Nanobody variants against a Giardia peptidylprolyl isomerase

Target, peptidylprolyl isomerase from Giardia: MSLALYKHILRHGDRRTYPQKGSSVLVHYTAAFKNGKVFDSTRFTNKPISFKVGINQTIRAWDIAIPTMSEGEHAILQVPAEFGYGPRGLFEIVPPNTDLIYDIHLVKVLH

Starting nanobody binder, numbered sequentially along its chain: EVQLVESGGGLVQPGGSLRLSCAASGFTSRIRVMGWFRQAPGQEREFVALIRFIGDSTDYSDSAKGRFTISRDNAKNTVYLQMNSLKPEDTGVYFCAASQFLAKRLDESAFAYWGQGTQVTVSS

Modelled complex:
């Protein structure tokens, strides 16, 4: 019983400003298991993270999905384990072979 | 921006110990992972250890496992690498690295922020 890598848009962004490979972005997110249990979030401190898109600074799912998001877009991302933390997981945080759900807000594309 | 400053390197005999420190400043509340990489002359930079700021989850390279311990002090935004039973092959420049993402990868591409490095020399 596996999820496909899938993005469901909750709120469209500007539909003009898309991050390119190597672009820096600001992202708010909440990461959860399929049962809804949250394991990581930017919302408790209300401080987004910054990273470069498409250059393996994040999980594969984000490198695939975030370039398809425009500035301001808010989406749910369904992440099969192979696009997330895979068979290794993250010791004491994400079990092996675990599918994930992300609530992602692309706050800003930085240049 | 995140700035990282390493300290604690030096010259030590085989079998000895060193404790490296990495102090983080700037947007430190956004850091999710800090770790250590090392580079010997003429070699590629290689992963040593990392600590994640959620649950203090750690990972080690095979060469570090059992000899090195990574830890952090939340109050000081500082990460430590305790290196025991040092061998000549541990010689190199040790770099502190950080990521704002909860990184899965053990290679340097996962880390956006880097220190200047501190020299560790293990020689009799």
């Amino acid at each position: 019983m596996s999820l496909a890598l899938y993005k469901h848009i909750l709120r469209h962004g500007d539909r003009r400003t898309y991050p390119q490979k190597g672009s820096s972005v600001l992202v708010h997110y909440t990461a959860a298991f399929k049962n809804g249990k949250v394991f990581d979030s930017t919302r408790f401190t209300n401080k987004p993270i910054s990273f470069k898109v498409g250059i393996n600074q994040t999980i594969r799912a984000w490198d695939i999905a975030i370039p398809t998001m425009s500035e301001g877009e808010h989406a749910i991302l369904q992440v099969p384990a192979e696009f997330g933390y895979g068979p290794r997981g993250l010791f004491e945080i994400v079990p092996p072979n675990t599918d994930l759900i992300y609530d992602i807000h692309l706050v800003k594309v930085l240049h | 921006e995140v700035q990282l400053v390493e300290s604690g390197g030096g010259l030590v005999q085989p079998g000895g110990s060193l404790r490296l420190s990495c102090a983080a400043s700037g947007f430190t509340s956004r850091i999710r992972v800090m770790g250590w990489f090392r580079q010997a002359p003429g070699q590629e930079r290689e992963f040593v250890a990392l600590i994640r700021f959620i649950g203090d989850s750690t990972d080690y390279s095979d060469s570090a496992k059992g000899r090195f311990t990574i830890s952090r002090d939340n109050a000081k935004n500082t990460v430590y690498l305790q290196m025991n039973s040092l061998k000549p092959e541990d010689t190199g420049v040790y770099f502190c690295a950080a990521s704002q993402f909860l990184a899965k990868r053990l290679d340097e591409s996962a880390f956006a922020y880097w220190g200047q490095g501190t020299q560790v020399t293990v020689s009799s």

All structures and binding outcomes here are a model's predictions, not measurements.

1. What does I54W do in the binder's CDR2? Prediction: this candidate is far less likely to bind than the start, by the model. I54 rests against target D40 and I93, whereas the tryptophan variant has no reliable placement. The larger ring may not fit there.

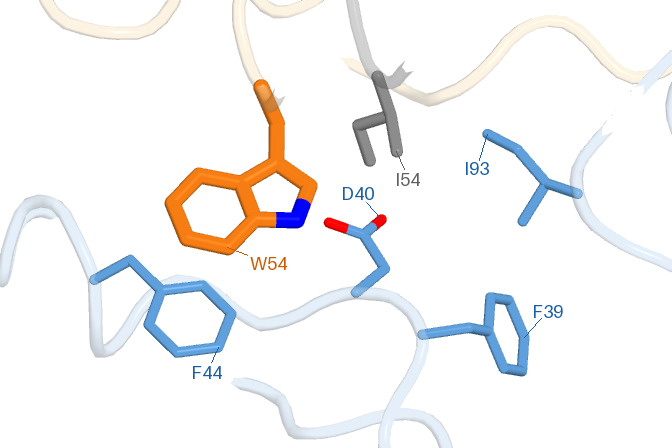
I54W, with the old side chain gray, the new one orange, and target F39, D40, F44 and I93 blue. In every panel, a dashed line is a polar contact in that particular model; only those that persist from model to model count as bonds in the text.

2. How does Q100I+A103F in CDR3 fare? Prediction: the pair is very harmful. Q100 lies against target I49 and S50 and hydrogen-bonds to the S50 backbone, while A103 grazes target L90. The model cannot place this candidate confidently. Isoleucine lacks a polar side chain and phenylalanine adds bulk, so either could be responsible.

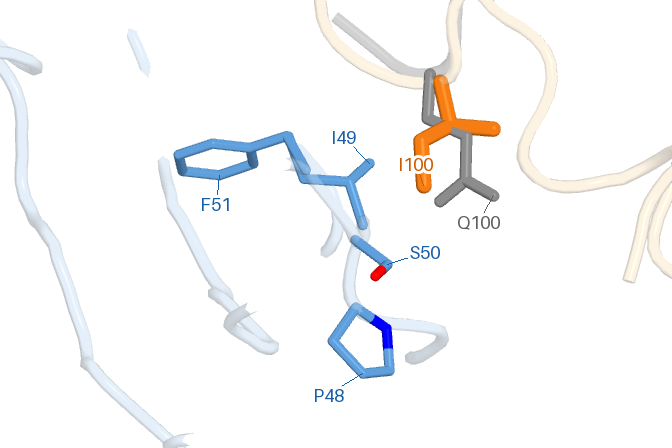
Q100I, overlaid on the earlier pose, with target P48, I49, S50 and F51.

3. What follows from S109D in CDR3? Prediction: the replacement is harmless but brings no gain, so the start remains the running best. Serine and aspartate both only brush target I55, N56 and Q57, which may be why the added charge matters little.

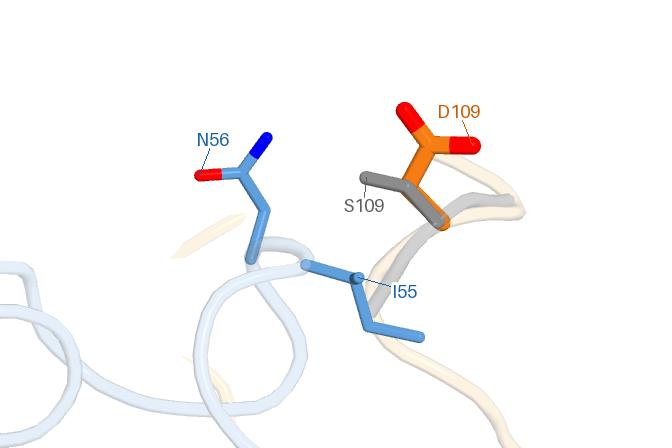
S109D beside target I55 and N56.

4. What about Q100N+S109G? Prediction: binding is less likely, by the model. The shorter N100 keeps the hydrogen bond to the target's S50 backbone and the contact with I49, but stops packing against S50. G109 stays peripheral. Elsewhere, binder R32 loses its hydrogen bond to target Y29, and binder L102 its contact with target F39. The pair may shift how the binder sits.

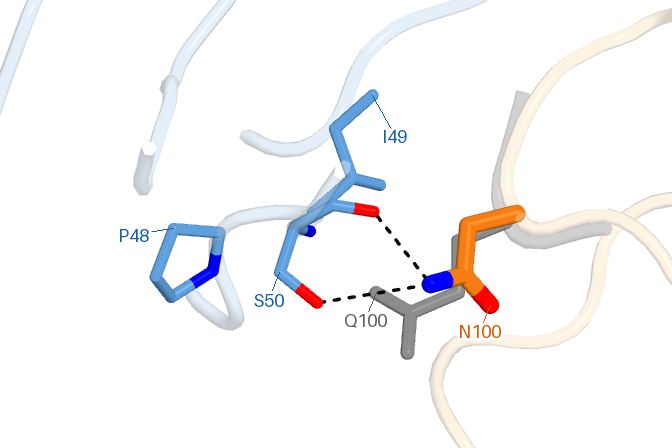
Q100N with target P48, I49 and S50.

5. How does S57M in CDR2 compare? Prediction: it is strongly harmful. Binder S57 hydrogen-bonds to the backbone of target F91 and touches target I93. With methionine, no dependable complex emerges. A small polar side chain may suit this close approach to a target loop better than a long nonpolar one.

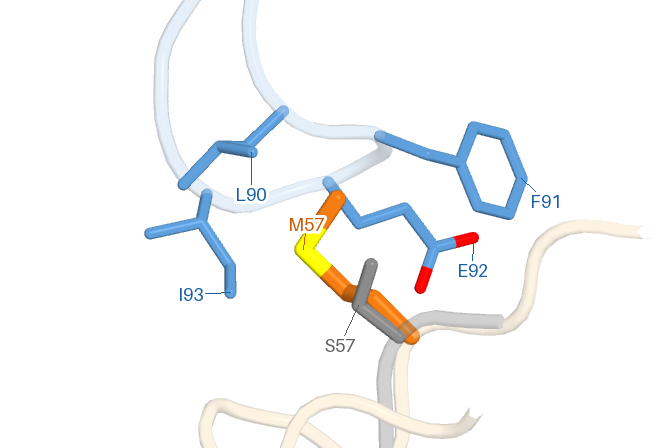
S57M, overlaid on the earlier pose, with target L90, F91, E92 and I93.

6. What happens with F101Y in CDR3? Prediction: the candidate is much less likely to bind, by the model. F101 nestles against target T58, I59 and W62, but the tyrosine variant's placement is uncertain. Burying an added hydroxyl in these largely nonpolar surroundings could be costly.

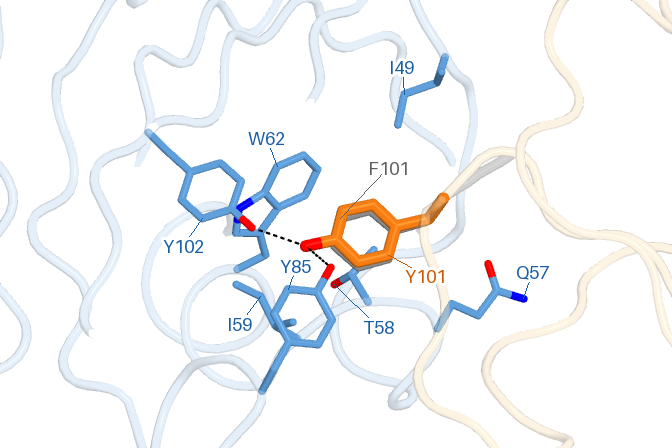
F101Y among target I49, T58, I59, W62 and Y85.

7. Where does R30W+S57Y stand? Prediction: together they are very harmful. R30, in CDR1, hydrogen-bonds to the target backbone at P48, and binder S57 does so at F91. The model settles on no clear arrangement for this candidate. Either large ring might obstruct the approach to the target's loops.

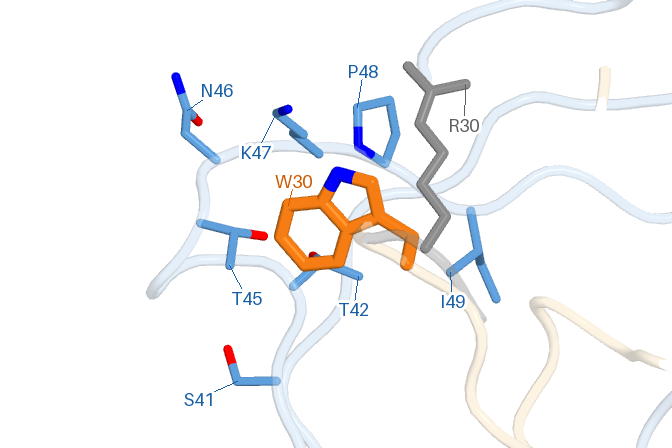
R30W, overlaid on the earlier pose, near target T45, K47 and P48.

8. What is the effect of Q100P+A110N in CDR3? Prediction: by the model, binding becomes far less likely. Q100 hydrogen-bonds to the target's S50 backbone, while A110 skims target N56 and Q57. The new contacts cannot be assigned. Proline removes the side-chain amide and constrains the loop, a plausible cause, though A110N may contribute.

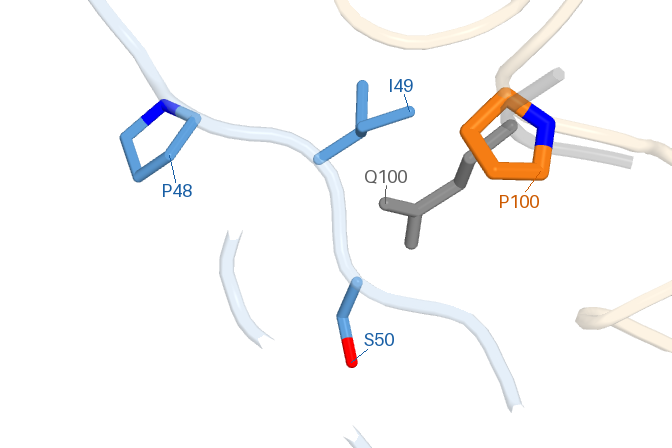
Q100P with target P48, I49 and S50.

9. How does F111K in CDR3 turn out? Prediction: this replacement is severely harmful. F111 hardly reaches target Q57, and the lysine variant cannot be placed reliably, so the contacts do not explain the result. The ring may help support the binder's own loop.

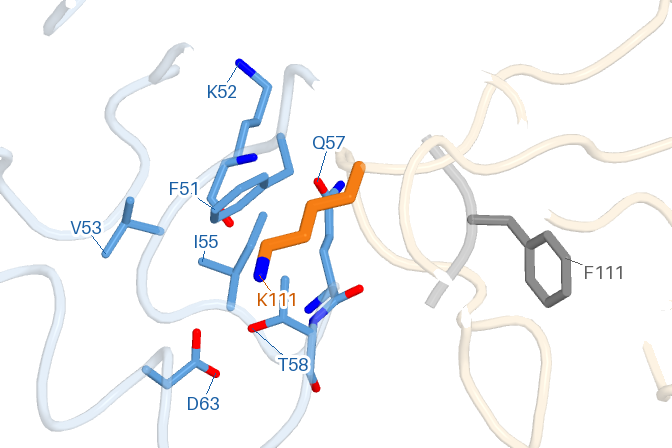
F111K, overlaid on the earlier pose, near target I55, Q57 and T58.

10. What does K104A do in CDR3? Prediction: it leaves the candidate much less likely to bind, by the model. K104 leans on target Y85, and the alanine variant yields no trustworthy complex. Lysine's long carbon chain can cover an aromatic ring, which alanine is probably too short to do here.

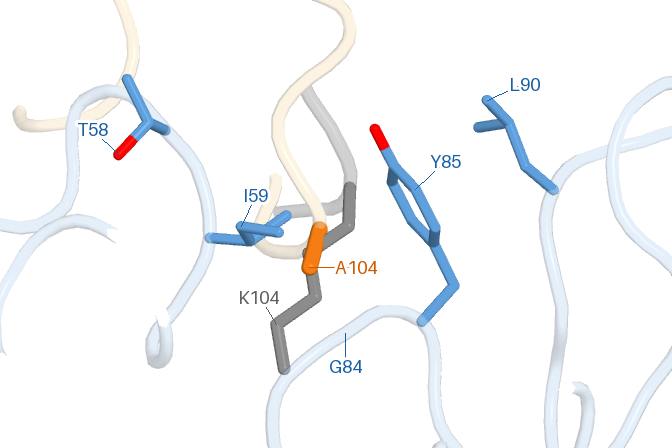
K104A with target T58, I59, G84, Y85 and L90.

11. How does Q100S fare alone? Prediction: it is highly harmful, and the start is still the running best. Glutamine spans target I49 and S50, while the serine variant's position is unresolved. Serine can hydrogen-bond too, so reach seems to matter as well as polarity.

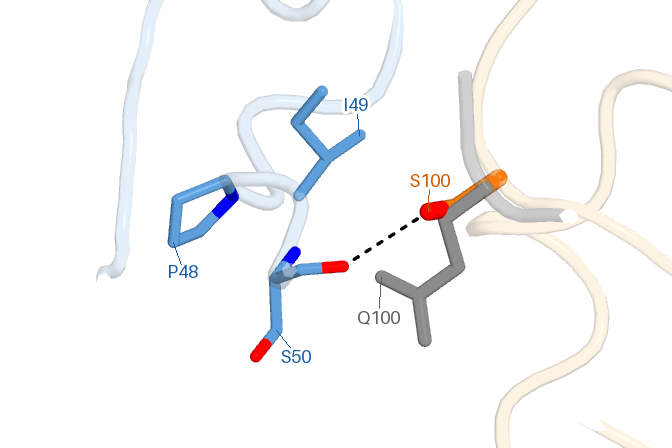
Q100S beside target P48, I49 and S50.

12. What comes of R105Y in CDR3? Prediction: the replacement is helpful, and this candidate becomes the running best. R105 has no lasting contact with the target, whereas Y105 lies against target N56. Binder L106 also gains contact with target R88. The rigid ring may offer a steadier packing surface than flexible arginine.

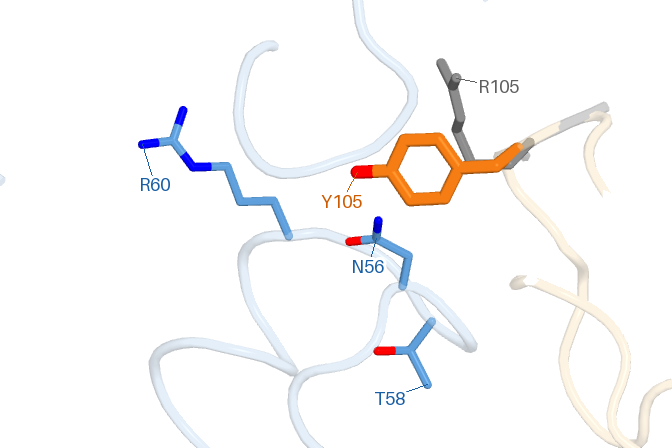
R105Y with target N56, T58 and R60.

13. With Y105 kept, what does F101L do? Prediction: binding is far less likely, by the model. In the running best, F101 contacts target I49, T58, I59 and W62. Leucine gives no convincing arrangement, suggesting that hydrophobicity alone is not enough and that its branched shape may fit poorly.

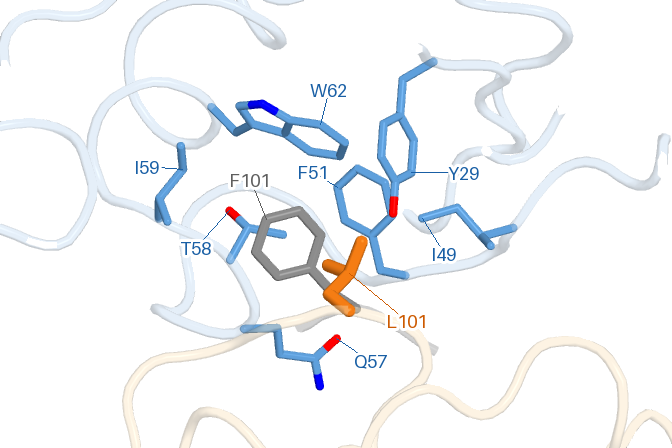
F101L among target I49, T58, I59 and W62.

14. How does A103T compare with the running best? Prediction: it is helpful and is carried forward with R105Y. A103 lightly touches target Y85 and L90, and T103 also brushes target Q57. Binder S109 gains a hydrogen bond from its backbone to target Q57, while binder L106 loses contact with target R88. Threonine's own contacts are faint, so it may act by adjusting the loop.

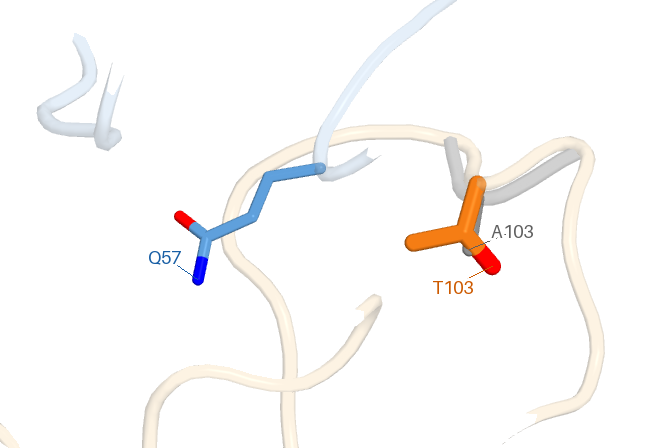
A103T beside target Q57.

15. What happens on adding R30S+F101A? Prediction: this candidate is more likely to bind, by the model, and becomes the running best. S30 keeps the hydrogen bond to the target's P48 backbone but gives up packing against K47. A101 only grazes target I49, Q57 and T58, losing the ring's packing. Meanwhile, hydrogen bonds form from binder T103 to the target's Q57 backbone, between the backbones of binder K104 and target T58, and from binder Y105 to target N56. Removing the ring may let CDR3 settle against this loop, though neither replacement is tested alone.

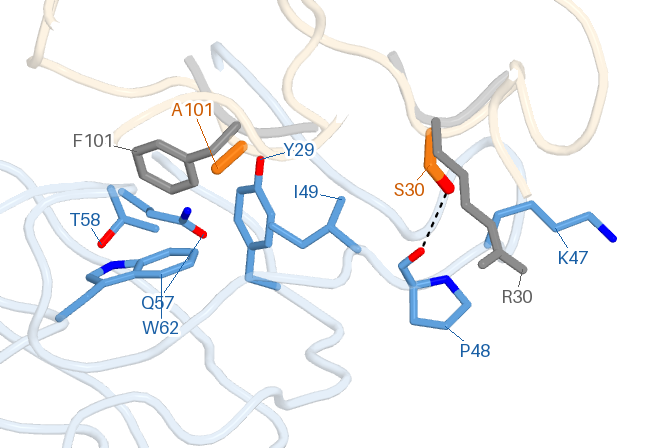
R30S+F101A with target K47, P48, I49, Q57, T58 and W62.

16. What about R52K+I54V in CDR2? Prediction: the pair is very harmful and is not kept. R52 lies against target L90 and I93, and I54 against target D40 and I93. No reliable complex results from the change. Both replacements preserve chemical character but reduce size, so lost packing at either position could explain it.

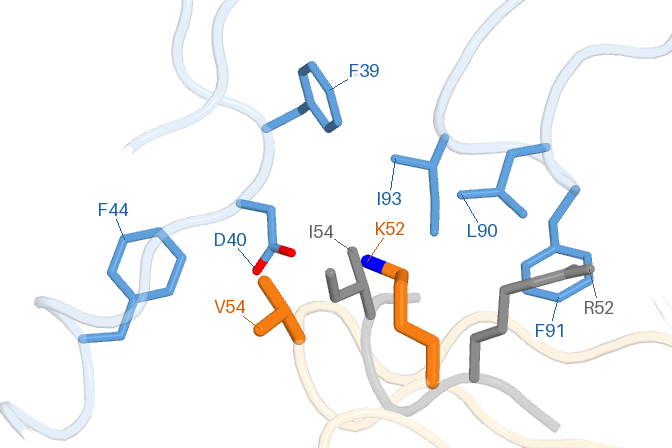
R52K+I54V with target F39, D40, L90, F91 and I93.

The best candidate overall carries R30S+F101A+A103T+R105Y and is far more likely to bind than the start, by the model: EVQLVESGGGLVQPGGSLRLSCAASGFTSSIRVMGWFRQAPGQEREFVALIRFIGDSTDYSDSAKGRFTISRDNAKNTVYLQMNSLKPEDTGVYFCAASQALTKYLDESAFAYWGQGTQVTVSS

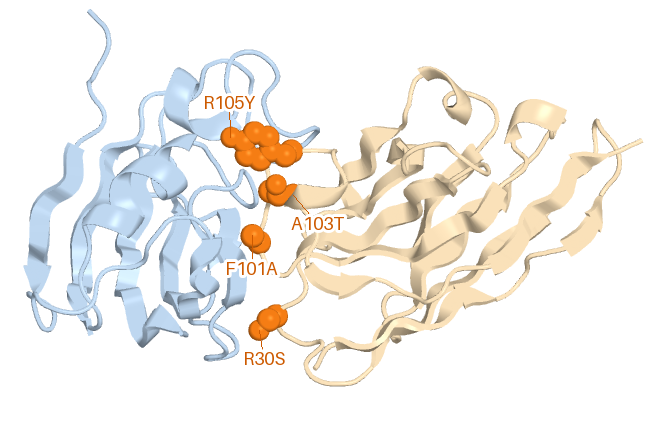
The whole final complex, with the target pale blue, the binder pale orange and side chains that differ from the start as orange spheres.

The predictions favor a CDR3 that hydrogen-bonds along the target's N56–T58 loop, through binder T103 and Y105 and the backbones of K104 and S109. They favor tyrosine at 105, threonine at 103, a long side chain at 104 against target Y85, and glutamine at 100 reaching the target's S50 backbone. Binder L102, never varied, supplies nonpolar packing against target F39 and L90. Alanine at 101 is favored in combination with serine at 30.

In CDR2, the favored residues are R52 and I54 packed around target I93, with small, polar S57 at the target's F91 backbone. Binder R32 and D59 form modelled salt bridges with target D40 and R88, respectively, although no replacement tests them.

The predictions argue against bulky replacements at binder positions 54 and 57, trimming 52 and 54 together, shortening 100 or 104, tyrosine or leucine at 101, and lysine at 111.